Designing a nanobody against a Cellulophaga PH domain-containing protein

Target, a PH domain-containing protein from Cellulophaga (possibly one domain of it): MRTFNLTESDTTILLKKDKAEIENWIENLEFINTELEYFTEIETKILKDNSINQLIQTLKRGNTLKLGILYRCESNMSKIRECDSMQCDTYYLNNHEKNRTSYLEHMKLCYQLKTKIYDNLLKFKVT

Starting nanobody, numbered sequentially along the chain like the target: QVQLQESGGGLVQAGGSLRLSCAASGSGLSILLAGWYRQAPGKEREFVATIVPDDRTRYADSVKGRFTISRDNAKNTVYLQMNSLKPEDTAVYYCAVILRSRSSPRLTDAYWGQGTQVTVSS

Here is the predicted structure of the unmutated complex.
């Protein structure tokens, strides 16, 4: 029976997909950094709402923390290729699934913040 | 330096339509918040419509269903499509904008157009 790719193992294919996913998540979180600075300005100059300010600051800290974790994961990808046991492979696979879940939940919170900000901005009367 | 150019006003019969435009000029600026306001003779300036960056909109009850605010980000222009016009819509219409720099999160002060006359005859 032929393997999926005669030059690559299933583990190598999964690592390439995980690397691409991490790179995409990093890029999106870097964009979110810029967007959160934009939201800070809107809150400071227009909305002047402490609850929105605190939500912005919470998500800025979470975004920075998550970027740091993903940068470390990206830099450690070569260690994954050095795994020589099922326990080692399982550790990295489980860690990636935890990162995916954490990333997706963070993205939901950022979307909810954006919605809250624009709903409040619609009520602002230009004077 | 920011300049607003309003256009599209004029005289129209009741039931007719007009489209107002408000073009913001200024290198490296984009519209964050835009709105239309109107003032009839002897009356206070009143809110008509507003639009935000994700294209959510809000309308005064008196124009809801008849007027549509929209924008074109590439042209930095805001529109007000006014349908089923009534004599009560007669007013000077003003656009107002808050702009954002594309290179930083900084916002401008609000800018107002000079106003365009809309007259609806019966």
């Amino acid at each position: 029976m032929r393997t999926f790719n005669l030059t690559e193992s299933d583990t190598t294919i999964l690592l390439k997909k995980d690397k691409a996913e991490i790179e995409n998540w990093i890029e999106n979180l870097e964009f979110i950094n810029t967007e959160l600075e934009y939201f800070t300005e809107i809150e400071t100059k227009i909305l002047k709402d402490n609850s929105i300010n605190q939500l912005i600051q919470t998500l800025k800290r979470g975004n920075t923390l998550k970027l740091g974790i993903l940068y470390r994961c990206e830099s450690n990808m070569s260690k994954i290729r050095e795994c020589d046991s099922m326990q080692c492979d399982t550790y990295y696979l489980n860690n990636h699934e935890k990162n995916r879940t954490s990333y997706l939940e963070h993205m939901k919170l950022c979307y909810q913040l954006k919605t809250k900000i624009y709903d409040n901005l619609l009520k602002f009367k230009v004077t | 330096q920011v300049q607003l150019q309003e256009s599209g006003g004029g005289l129209v019969q009741a039931g007719g339509s007009l489209r107002l435009s408000c073009a913001a000029s200024g290198s490296g600026l984009s519209i964050l918040l835009a709105g239309w306001y109107r003032q009839a003779p002897g009356k206070e300036r009143e809110f008509v419509a507003t639009i935000v960056p994700d294209d959510r909109t809000r309308y005064a009850d008196s124009v809801k269903g008849r007027f549509t605010i929209s924008r074109d980000n590439a042209k930095n222009t805001v529109y007000l499509q006014m349908n089923s016009l009534k004599p009560e819509d007669t007013a000077v219409y003003y656009c107002a904008v808050i702009l954002r720099s594309r290179s930083s999160p900084r916002l401008t002060d609000a800018y107002w157009g000079q106003g365009t006359q809309v007259t609806v005859s019966s």

All structures and shifts in binding described here are computational predictions, and none has been checked by experiment.

1. What does L33A do to the starting binder? Leu33, in CDR1, rests against the target's Leu121, Phe124 and Val126. The change is computed to be strongly unfavorable, and the variant has no reliably predicted binding position. Alanine is probably too short to reach across this hydrophobic patch as leucine does.

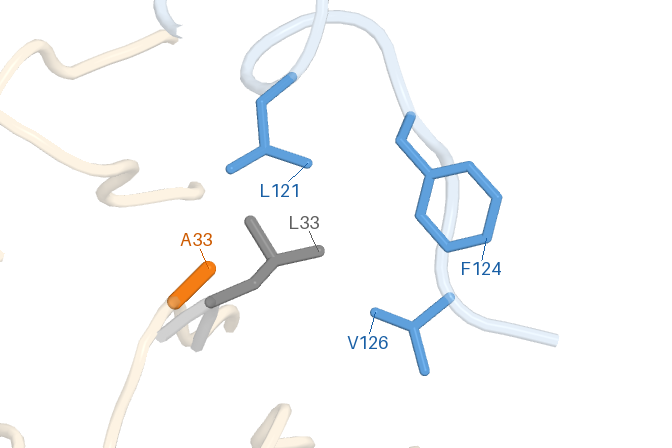
L33A is overlaid on the earlier pose, with the old side chain gray, the new one orange and target Leu121, Phe124 and Val126 blue. Dashes in these pictures mark polar contacts in a single prediction; the text follows the consensus of the predictions, so the two can differ.

2. How does L32A/R106G/L107V fare? The binder's Leu32, in CDR1, lies against target Ile42 and Leu121. In CDR3, Arg106 grazes target Glu41, while Leu107 contacts target Glu41, Ile42 and Ile46 and makes a backbone hydrogen bond to that glutamate. Together the changes are computed to be highly unfavorable, leaving no dependable model of the complex. Shortening both leucines may uncover hydrophobic surface, and glycine may loosen the loop, but these effects cannot be separated.

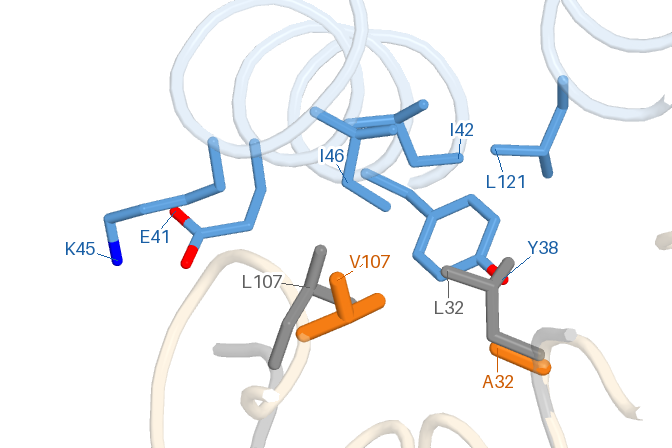
L107V and L32A are overlaid on the earlier pose beside target Glu41, Ile42, Ile46 and Leu121.

3. What follows from R100P/R106Y/L107M, all in CDR3? Arg100 leans on target Tyr38, Arg106 brushes target Glu41, and Leu107 covers target Glu41, Ile42 and Ile46. This variant is computed to be very unfavorable, and its placement on the target is uncertain. Proline could distort the loop, or flexible methionine could fit less snugly than leucine, though no single change can be blamed.

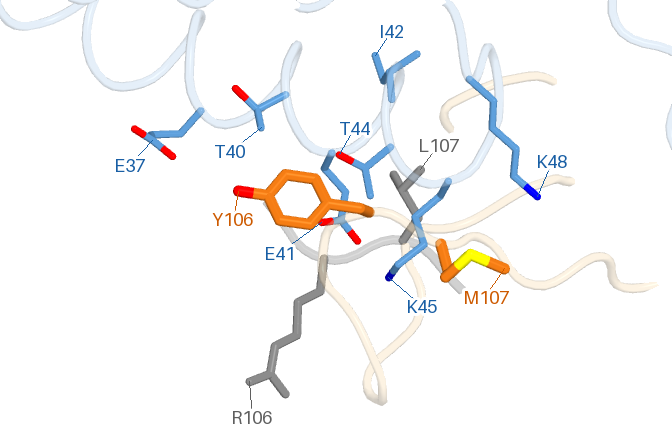
L107M and R106Y appear on the earlier pose with target Glu37, Glu41, Ile42 and Lys45.

4. What happens in CDR2 with T50S/D54E/T57M? Thr50 sits against target Leu122, which Thr57 only skims, and Asp54 contacts target Tyr118. The combination is computed to be strongly unfavorable, with no trustworthy bound arrangement. Although two changes are conservative, losing a methyl group at position 50 or lengthening the acid at 54 might upset a close fit. Methionine may also contribute.

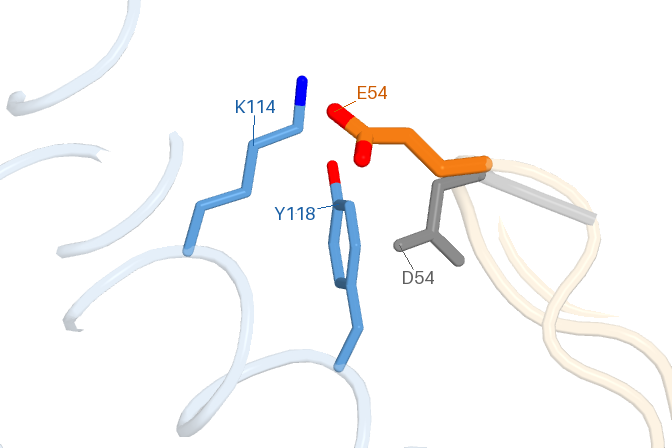
D54E is superimposed on the earlier pose near target Lys114 and Tyr118.

5. How does L33I/T50N/P53D compare with the starting design? The binder's Leu33 meets target Leu121, Phe124 and Val126, while in CDR2 Thr50 meets target Leu122 and Pro53 meets target Tyr118. By a wide margin, the variant is computed to be unfavorable, and its contacts cannot be assigned. Different branching at position 33 or more polar groups against the target's leucine and tyrosine could each be responsible.

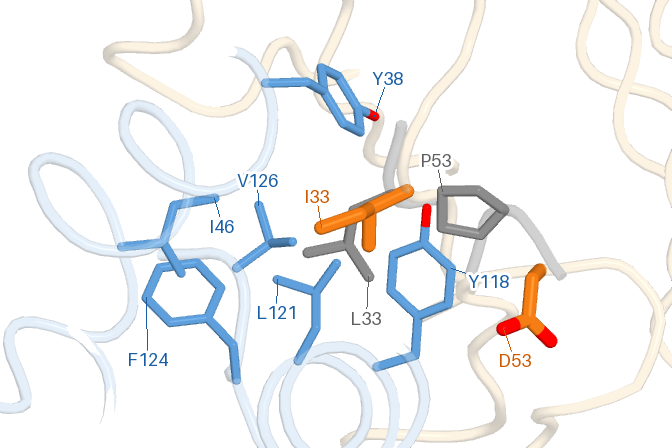
L33I and P53D are placed on the earlier pose with target Tyr118, Leu121, Phe124 and Val126.

6. What is the effect of L32I? Leu32 of CDR1 spans target Ile42 and Leu121, both in helices. The change is computed to be about neutral, so the starting design remains the best design so far. Ile32 keeps the contact with target Ile42 and loses the one with Leu121, suggesting that a hydrophobic side chain of the same size can serve here without touching both.

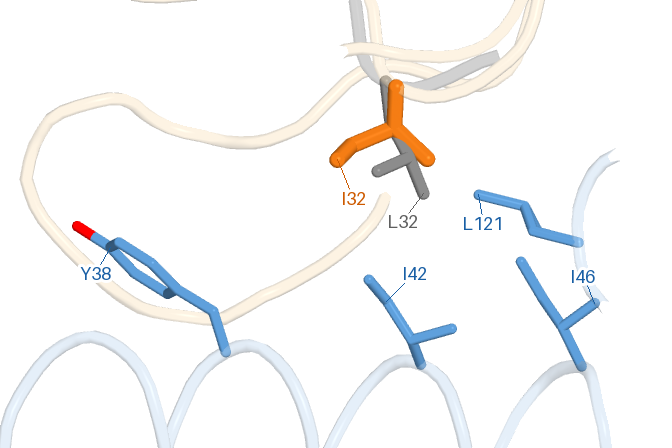
L32I is shown with target Tyr38, Ile42, Ile46 and Leu121.

7. What does L107N do in CDR3? Leu107 lies against target Glu41, Ile42 and Ile46, with its backbone hydrogen-bonded to the glutamate. Asparagine here is computed to be highly unfavorable, and no convincing complex emerges. It could in principle make the same backbone bond, so the likelier problem is a small polar amide facing two isoleucines.

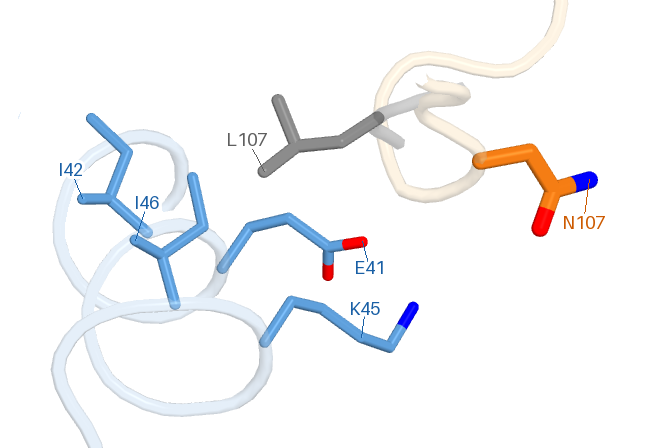
L107N is overlaid on the earlier pose beside target Glu41, Ile42, Lys45 and Ile46.

8. How does the binder respond to R56P/R58G/R106K? In CDR2, Arg56 forms a salt bridge with target Asp119 and a hydrogen bond with target Thr115. Both it and Arg58 rest on target Leu122, whose backbone Arg58 hydrogen-bonds. Arg106 of CDR3 only grazes target Glu41. The set is computed to be very unfavorable, without a reliable binding position. Losing both CDR2 arginines is a plausible cause, although proline and glycine could also reshape the backbone.

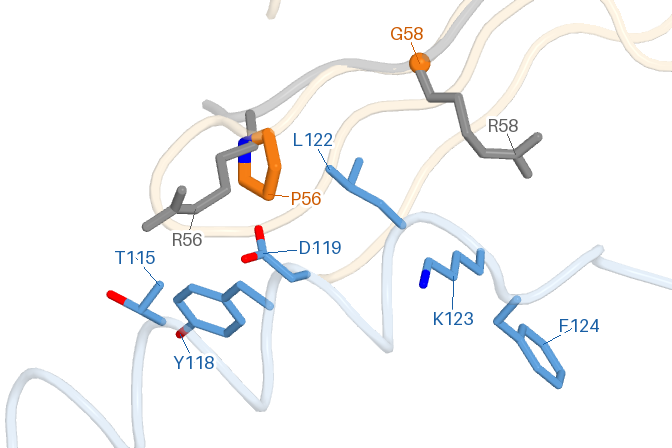
R56P and R58G appear on the earlier pose with target Thr115, Asp119 and Leu122.

9. What comes of R56Q/T57F/R58M? In this stretch of CDR2, Arg56 bonds to target Thr115 and Asp119, Thr57 skims target Leu122, and Arg58 bonds to that leucine's backbone. These changes are computed to be strongly unfavorable, and the bound arrangement is unresolved. Glutamine cannot form a salt bridge and methionine lacks arginine's hydrogen bond donors, which may explain the result, though the added phenylalanine could matter too.

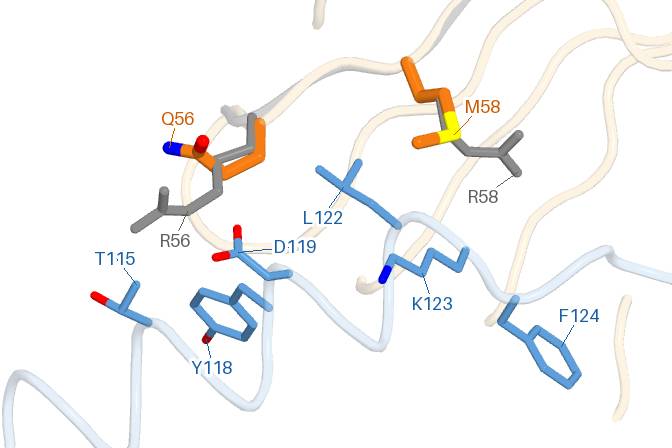
R56Q and R58M are superimposed on the earlier pose near target Thr115, Asp119 and Leu122.

10. Where does D54M/R58Y/A96F lead? In CDR2, Asp54 touches target Tyr118 and Arg58 bonds to the backbone of target Leu122. Ala96, at the base of CDR3, touches target Val126. The variant is computed to be unfavorable by a large margin and cannot be placed with confidence. Phenylalanine might crowd a space suited to alanine, but either CDR2 change could equally be at fault.

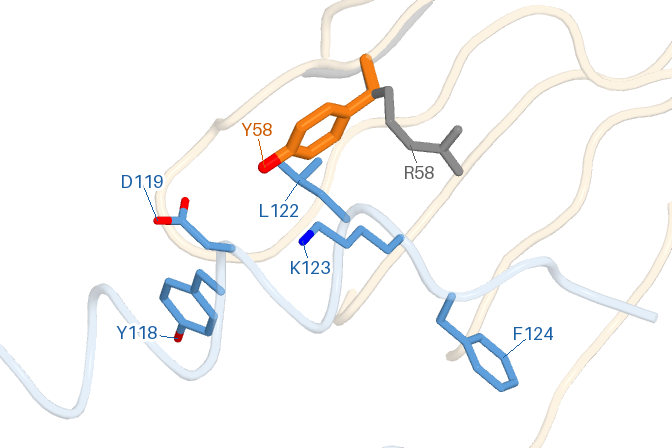
R58Y is placed on the earlier pose with target Leu122, Lys123 and Phe124.

11. What does D54N do on its own? Asp54 of CDR2 lies against target Tyr118, and asparagine keeps roughly its shape while removing the charge. The change is computed to be highly unfavorable, yielding no dependable complex. The contacts do not explain this, since Asp54 has no salt bridge to the target. Its carboxylate may help organize the loop.

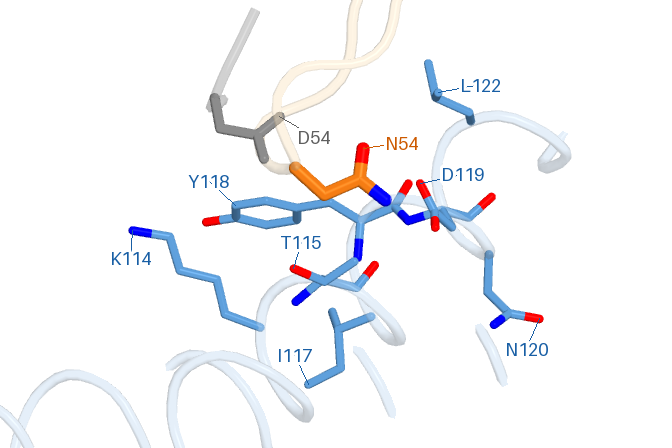
D54N is overlaid on the earlier pose near target Lys114, Thr115, Tyr118 and Asp119.

12. How does P53E fare next door? Pro53 of CDR2 also lies against target Tyr118. This change is computed to be favorable, and the variant becomes the best design so far. Glu53 keeps the contact and adds a hydrogen bond to the tyrosine, and the binder's Arg56 now rests on it too. The gain plausibly comes from a side chain that can accept a hydrogen bond, which proline's cannot.

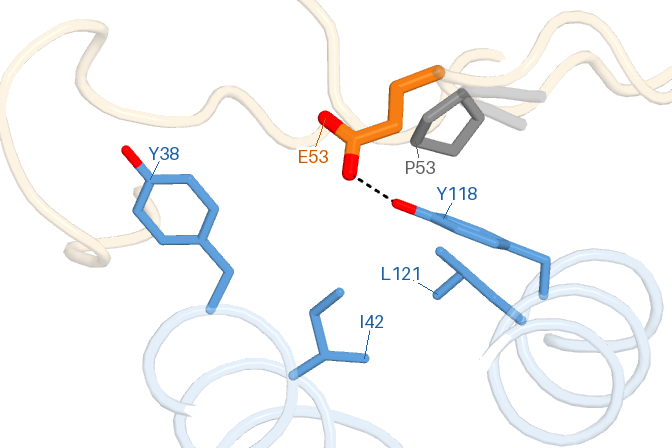
P53E is shown with target Tyr38, Ile42, Tyr118 and Leu121.

13. With Glu53 carried forward, what is the effect of P105R? Pro105, in CDR3, sits against target Glu37 and Tyr38. Relative to the best design so far, arginine is computed to be strongly unfavorable, and the binding position becomes uncertain. Proline's compact ring may fit the tyrosine or hold the loop in shape, which a positive charge near the glutamate apparently cannot make up for.

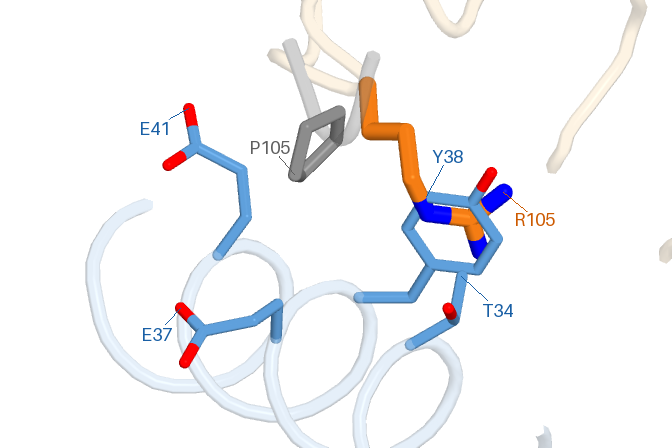
P105R appears on the earlier pose with target Thr34, Glu37, Tyr38 and Glu41.

14. What does V52I/D55G/R106K do to the design carrying Glu53? In CDR2, Val52 contacts target Tyr118, Leu121 and Leu122, while Asp55 has no lasting contact. Arg106 of CDR3 brushes target Glu41. The trio is computed to be favorable and is kept in the best design so far. Ile52 has the same partners as valine, Gly55 makes no lasting contact, and Lys106 only brushes the glutamate. Elsewhere, framework Phe47 meets target Lys125, the binder's Arg58 bonds to the backbone of target Lys123, and its Leu107 regains the starting design's backbone bond to target Glu41. Isoleucine may fill the space better and glycine may ease the turn, but no change can be credited alone.

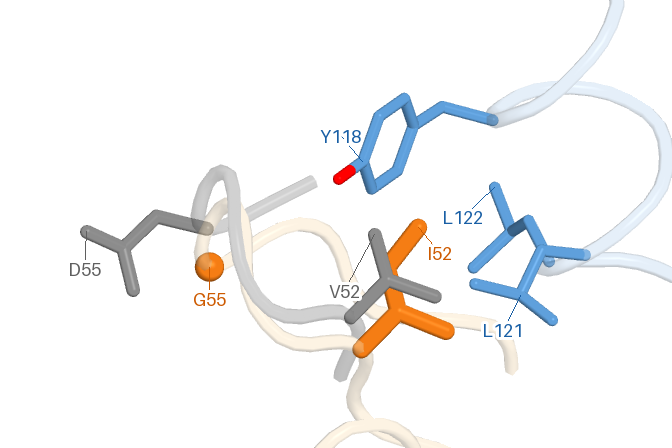
V52I and D55G are shown with target Tyr118, Leu121 and Leu122.

15. How does L33N affect this design? Leu33 of CDR1 now rests on target Leu121 and Phe124. The change is computed to be very unfavorable, with no reliable model of the bound variant. Asparagine is closer to leucine in size than alanine is, but polar, so the two results suggest that this position needs both bulk and hydrophobicity.

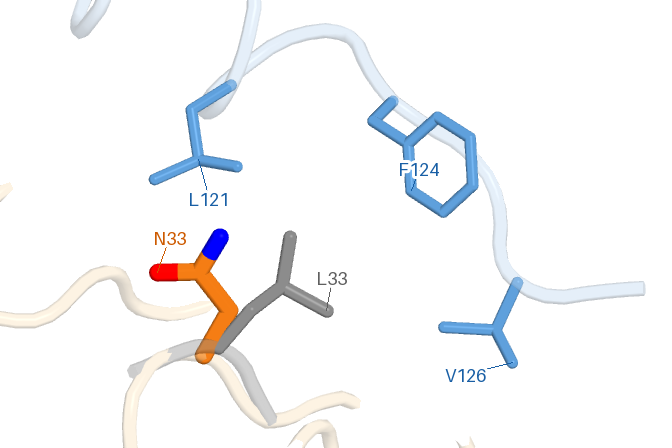
L33N is superimposed on the earlier pose beside target Leu121, Phe124 and Val126.

16. What happens with T57K? Thr57 of CDR2 makes only glancing contact with target Leu122. Lysine is computed to be essentially neutral and is not carried forward. It too only skims the leucine, while framework Tyr37 picks up a contact with target Lys125. Position 57 is probably too peripheral for this swap to matter.

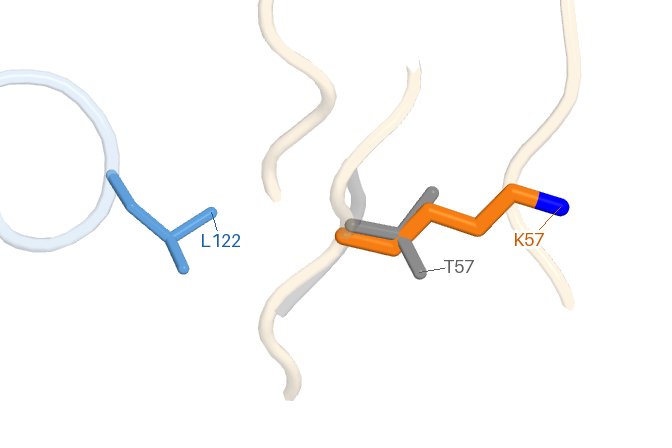
T57K is shown with target Leu122.

The best design overall is variant 14, which carries V52I/P53E/D55G/R106K. Against the starting design, this set is computed to be strongly favorable, and the interface is predicted with confidence.

Its sequence is: QVQLQESGGGLVQAGGSLRLSCAASGSGLSILLAGWYRQAPGKEREFVATIIEDGRTRYADSVKGRFTISRDNAKNTVYLQMNSLKPEDTAVYYCAVILRSRSSPKLTDAYWGQGTQVTVSS

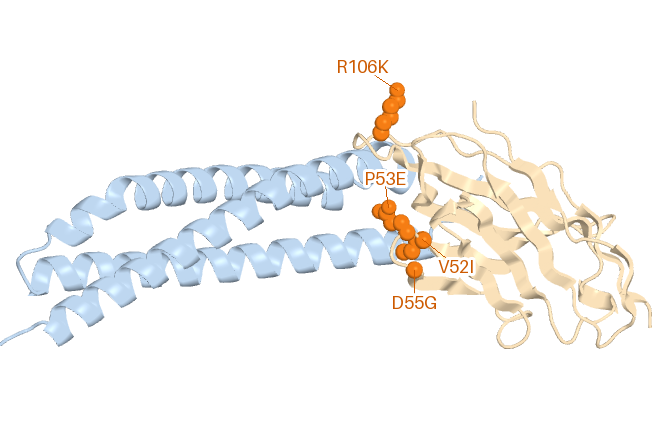
The whole final complex is shown with the target pale blue, the binder pale orange and the side chains that differ from the start as orange spheres.

Against this target, the predictions favor hydrophobic cover for its helical residues Ile42, Ile46, Leu121 and Leu122 and the nearby Phe124. The clearest cases are the binder's Leu33 and Leu107. Position 32 accepts leucine or isoleucine, and position 52 holds valine or isoleucine. In the final model, framework Tyr37, Phe47 and Trp112 also hold the target's tail from Lys125 to Thr127, though no variant tests them.

Around this core, the predictions favor the binder's Glu53 and Asp54 against target Tyr118, and its Pro105 against target Glu37 and Tyr38. They also support keeping Arg56 for its salt bridge to target Asp119 and Arg58 for its hydrogen bonds to the target backbone, although that evidence comes only from combined changes. They argue against alanine at 33, asparagine at 33, 54 or 107, and arginine at 105.